# Designing a minibinder against a TPR repeat-containing protein

The target is a TPR repeat-containing protein from Oscillatoriales.

Target sequence: MLSSRRSQKKKVASKTDPISHYRHLLQASPNNPDLHQELGQLLHSQGQTQLAIAHYQKAIDLQPGPVHLWFYRNLGEAMVTDEHSRRP

Starting binder: SELLRELVRAAGEMLVEILEGLPPEEIRRTRRRLRRRFRRELRKFVRRRPPSMSRREFEEMVERIVDIYFRVIDLYLEAQEKQ

All structures and outcomes here are computational predictions, and real binding may differ.

## Candidate 1

The starting binder is the first parent, the design to beat. Its Y76, in helix 3, rests against target Y72. What does Y76L do?

Result: Predicted affinity falls. Leucine still reaches target Y72, but probably offers it less surface than an aromatic ring does.

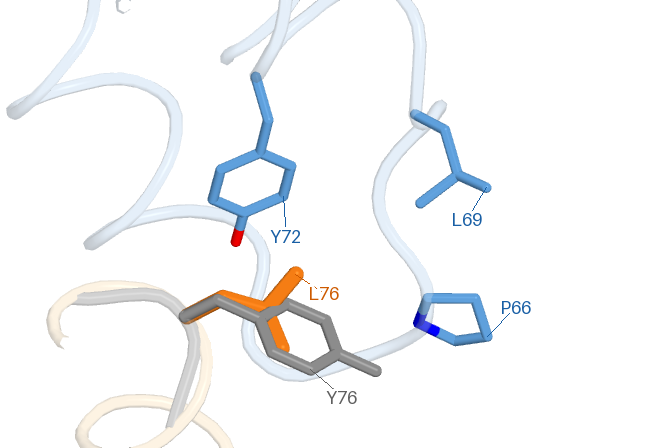
Y76L beside target P66, L69 and Y72, with the old side chain gray, the new one orange and target residues blue. Each close-up shows one of several predicted models, with close polar atoms joined by dashes; the discussion ignores those that don't recur across predictions.

## Candidate 2

Binder V16, in helix 1, lies against target R73, and binder Y76 against target Y72. How does V16A+Y76E fare?

Result: Predicted affinity falls sharply, and the binder cannot be placed reliably. Shrinking one side chain and charging the other plausibly weakens nonpolar contact on both helices.

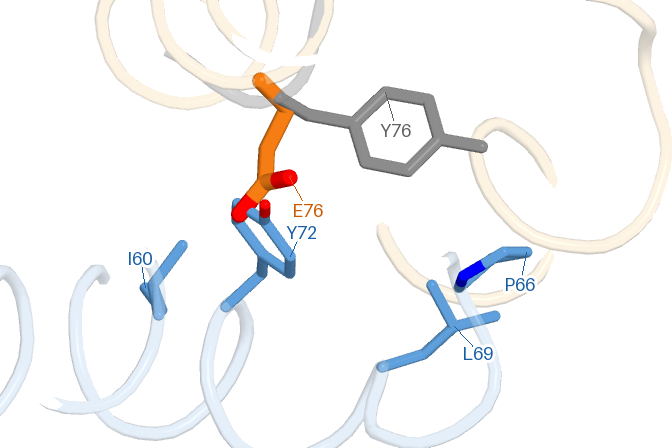
Y76E, overlaid on the parent's pose, near target I60, P66, L69 and Y72.

## Candidate 3

In binder helix 1, L4 touches target H84, while L19 meets target L69 and Y72. What follows from L4M+L19K?

Result: Predicted affinity falls. M4 adds contact with target V80, but K19 keeps only L69. A charged residue on this nonpolar patch is a likely cost, though it is not tested alone.

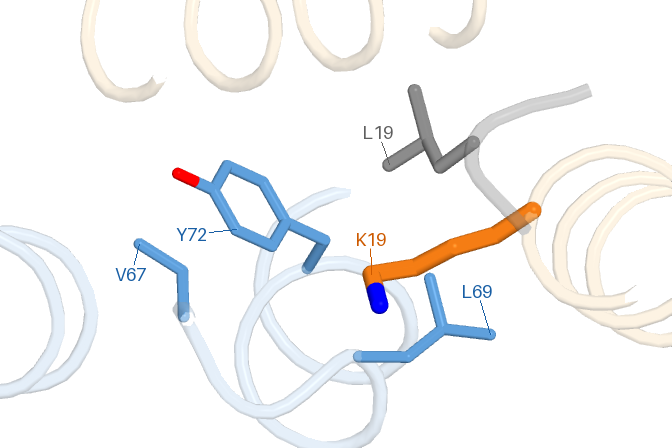
L19K with target V67, L69 and Y72.

## Candidate 4

Binder L19 sits against target L69 and Y72, and binder L75 grazes target Q57, Y72 and L75. What happens with L19Y+L75F?

Result: The pair lowers predicted affinity and leaves the binding pose uncertain. The rings may crowd the interface, but no dependable contacts confirm this.

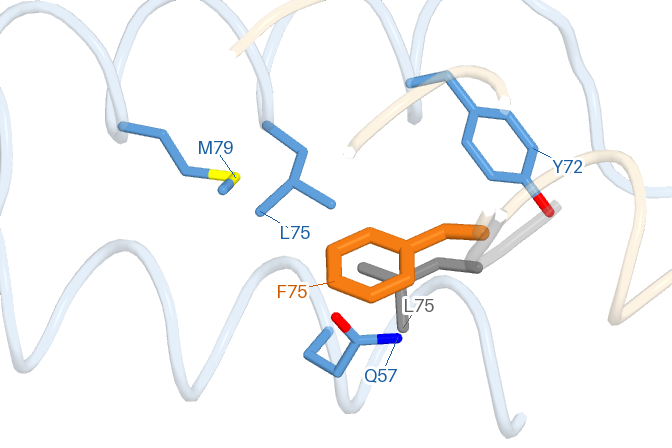
Binder L75F near target Q57, Y72, L75 and M79.

## Candidate 5

Binder L4 contacts target H84, and I65, in helix 3, contacts target V80. How does L4M+I65Y compare?

Result: Predicted affinity stays about level, so the parent is retained. Binder M4, M61 and Y65 all touch target H84, and Y65 hydrogen-bonds to it while keeping V80. Binder Y69 loses its hydrogen bond to the target E77 backbone, perhaps offsetting the gains.

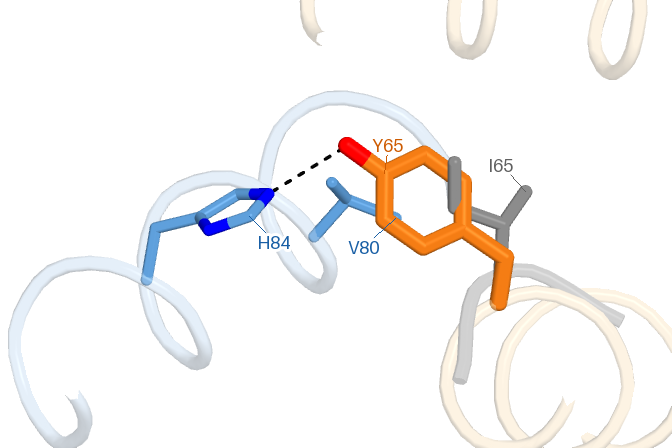
I65Y with target V80 and H84.

## Candidate 6

In binder helix 1, R5 has no lasting target contact, while V8 touches target E77 and V80. What does R5Q+V8Y do?

Result: Predicted affinity rises, making this the new parent. Y8 gives up E77 but spans target V80, T81 and H84. Q5 remains uninvolved, so the ring's longer reach is the likelier cause.

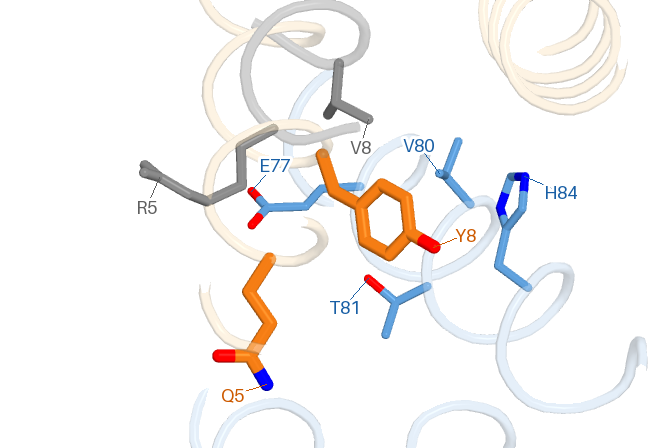
V8Y and R5Q, shown with target E77, V80, T81 and H84.

## Candidate 7

Binder V16 now touches target L69 and R73, while R31, in helix 2, has no steady partner on the target. What about V16E+R31K?

Result: Predicted affinity falls. E16 forms a salt bridge with target R73 but loses L69, and K31 stays unengaged. The charge pair apparently cannot repay the lost nonpolar contact.

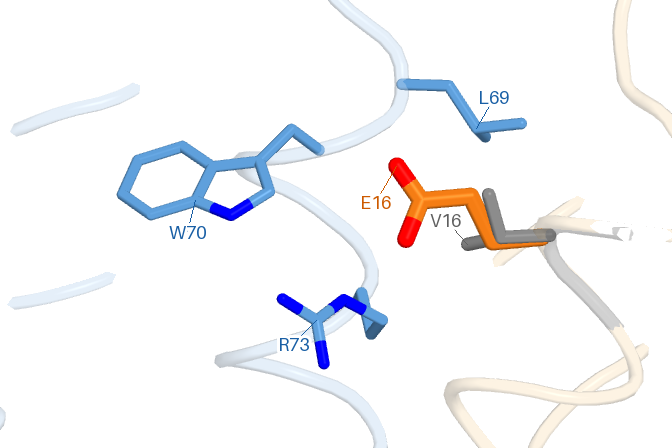
V16E with target L69, W70 and R73.

## Candidate 8

Binder V16 meets target L69 and R73, and binder Y76 meets target L69 and Y72. How does V16S+Y76N fare?

Result: There is a steep fall in predicted affinity, and no trustworthy pose emerges. Both replacements are smaller and polar, probably poor partners for target L69 and Y72.

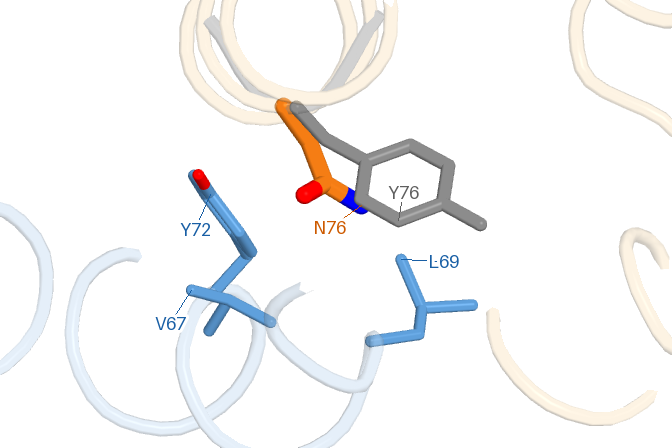
Y76N, overlaid on the parent's pose, near target V67, L69 and Y72.

## Candidate 9

In binder helix 3, R64 touches target E83 and the similarly charged R87, while I68 contacts target M79, V80 and E83. The binder's terminal Q83 has no stable contact in this parent. What does R64D+I68Y+Q83N do?

Result: Predicted affinity falls a long way. D64 forms a salt bridge with target R87, Y68 keeps the same neighbors and N83 brushes target P66. Binder V72 loses target M79. These contacts hardly explain so large a fall, although the bulkier Y68 may fit poorly.

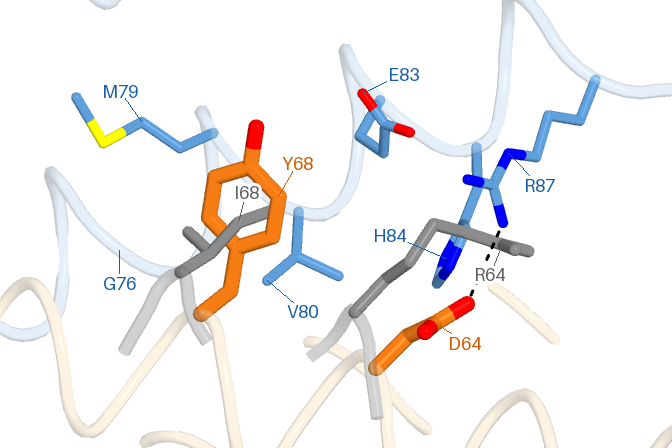
I68Y and R64D with target G76, M79, V80, E83, H84 and R87.

## Candidate 10

Binder Y8 covers target V80, T81 and H84, while A10 makes no regular contact. What follows from Y8V+A10K?

Result: Predicted affinity falls. V8 returns to target E77 and V80, and K10 finds no partner. This reversal supports tyrosine as the source of the gain in candidate 6.

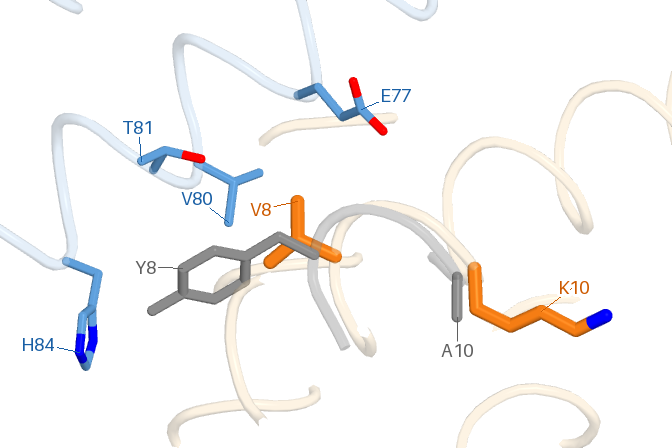
Y8V and A10K, shown with target E77, V80, T81 and H84.

## Candidate 11

Binder I65 rests on target V80, and binder Q83 lacks a steady contact. How does I65V+Q83M compare?

Result: Little changes in predicted affinity, and the parent stays. V65 still reaches target V80, and M83 settles against target P66. Both positions seem fairly tolerant, unless the effects cancel.

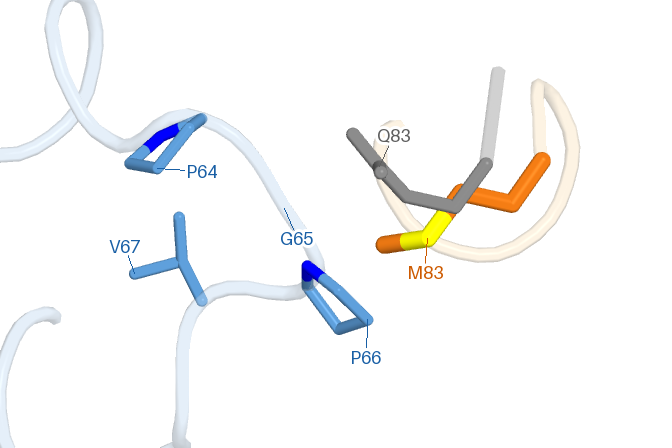
Q83M by target P64, G65, P66 and V67.

## Candidate 12

Binder R64 lies against target E83 and R87. What does R64S do alone?

Result: Predicted affinity rises, and the mutation is carried forward. S64 hydrogen-bonds to target H84 and removes the positive charge beside R87. Both may help. Aspartate also removed that repulsion in candidate 9, but accompanying mutations obscure its effect.

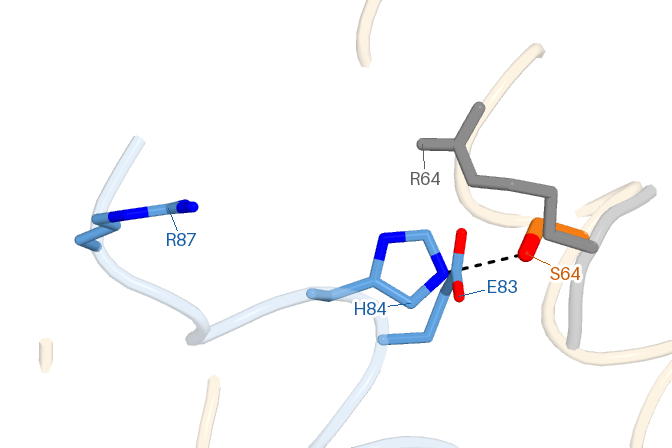
R64S with target E83, H84 and R87.

## Candidate 13

Binder Y76 leans on target L69 and Y72. What does Y76E do by itself?

Result: This mutation suffices for a large fall in predicted affinity, leaving no reliable pose. Together with the leucine and asparagine variants, it suggests that the patch favors a large aromatic partner and tolerates polar replacements badly.

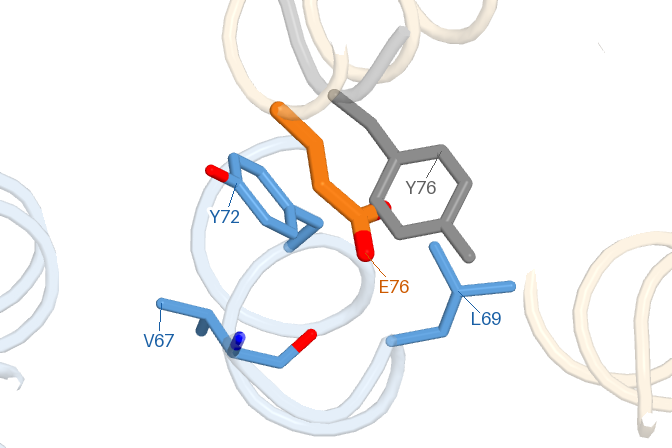
Y76E near target V67, L69 and Y72.

## Candidate 14

Binder Y8 contacts target V80, T81 and H84. Binder V16 now contacts target L69, W70 and R73, and binder M61 touches H84. How does Y8T+V16I+M61R fare?

Result: Predicted affinity falls. T8 reaches only target E77, and I16 keeps L69 and R73. R61 hydrogen-bonds to target H84 but brings positive charge near R87. Binder L4 and L15 gain contacts, while binder V72 loses target M79. Losing the ring and adding repulsion are both plausible causes.

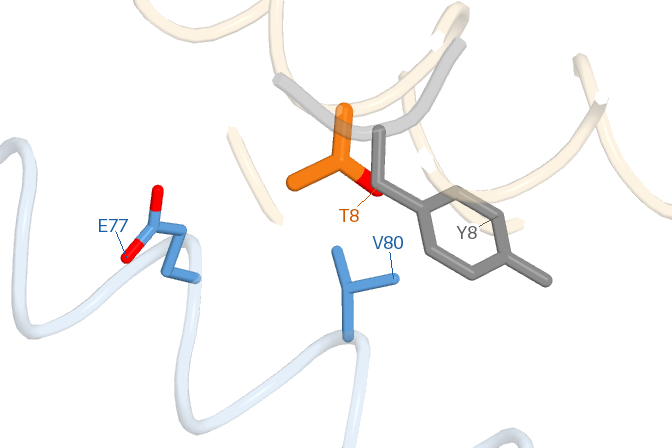
Y8T with target E77 and V80, the parent overlaid on the new pose.

## Candidate 15

Binder E13, in helix 1, only skims target R73, and A79, in helix 3, only skims target Y72. What happens with E13D+A79K?

Result: Predicted affinity rises, and both mutations enter the parent. D13 forms a salt bridge with target R73. K79 lies along target V67 and Y72 and hydrogen-bonds to the Q63 backbone. The binder's R9 backbone also bonds to R73, and binder Q80 meets target P66. Either mutation could account for the gain.

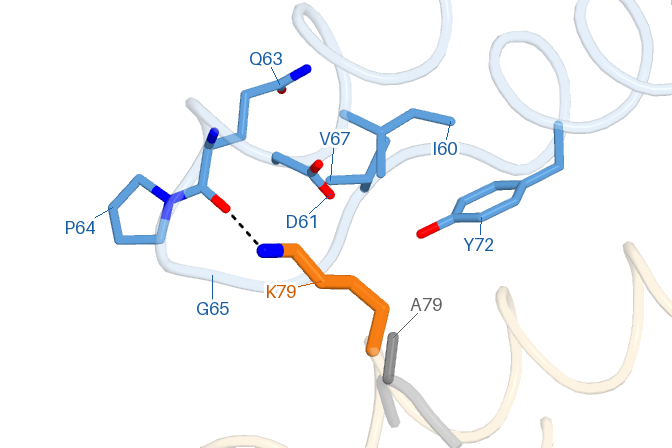
A79K with target I60, D61, Q63, P64, G65, V67 and Y72.

## Candidate 16

In this parent, binder V16 touches target R73, binder L75 touches target Y72, and binder D74 has no consistent contact. What does V16I+D74E+L75I do?

Result: Predicted affinity rises, and all three are kept. I16 reaches target L69 as well as R73, I75 makes only glancing contact, and E74 stays unengaged. Binder Y8 gains hydrogen bonds to target H84 and the V80 backbone, and the binder's G12 backbone bonds to R73. Binder M61, V72 and Q80 lose contact with target H84, M79 and P66, respectively. Closer seating of helix 1 may help, but I16 also appeared in candidate 14 and cannot take sole credit.

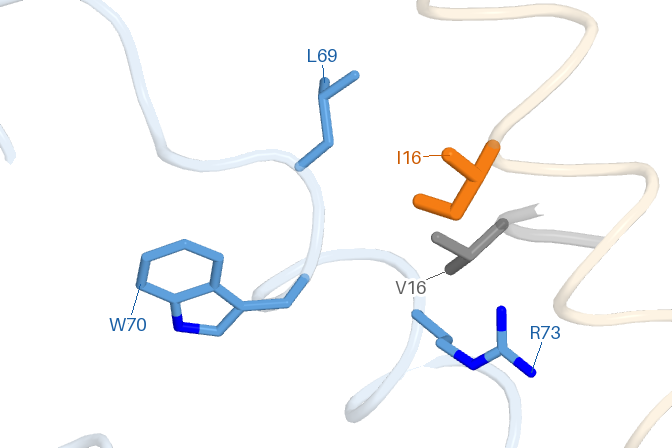
V16I with target L69, W70 and R73.

## What this target wants

Candidate 16 is the best design overall, with a confidently modelled interface and predicted affinity far above the start. It carries R5Q+V8Y+E13D+V16I+R64S+D74E+L75I+A79K.

Final binder: SELLQELYRAAGDMLIEILEGLPPEEIRRTRRRLRRRFRRELRKFVRRRPPSMSRREFEEMVESIVDIYFRVIEIYLEKQEKQ

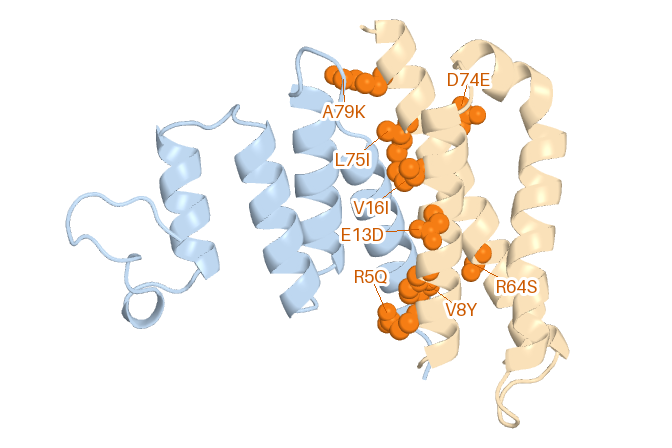
The final complex, with the target pale blue, the binder pale orange and side chains that differ from the start as orange spheres.

Around target L69 and Y72, the predictions favor nonpolar side chains: leucine at binder 15 and 19, valine or isoleucine at 16, valine at 72 and, most clearly, tyrosine at 76. Around target V80 and H84, they favor tyrosine at binder 8 and a small, neutral serine at 64, with I65, I68 and Y69 retained.

Polar contacts flank this core. The favored combination has aspartate at binder 13 for target R73, and lysine at 79 reaching the target backbone at I60, D61 and Q63.

The predictions argue against polar replacements at binder 76 and smaller residues at 8. Less certainly, they disfavor charge at 16 or 19, added rings at 19, 68 or 75, and positive charge near target R87. A new salt bridge does not guarantee higher predicted affinity, particularly when nonpolar contact is lost.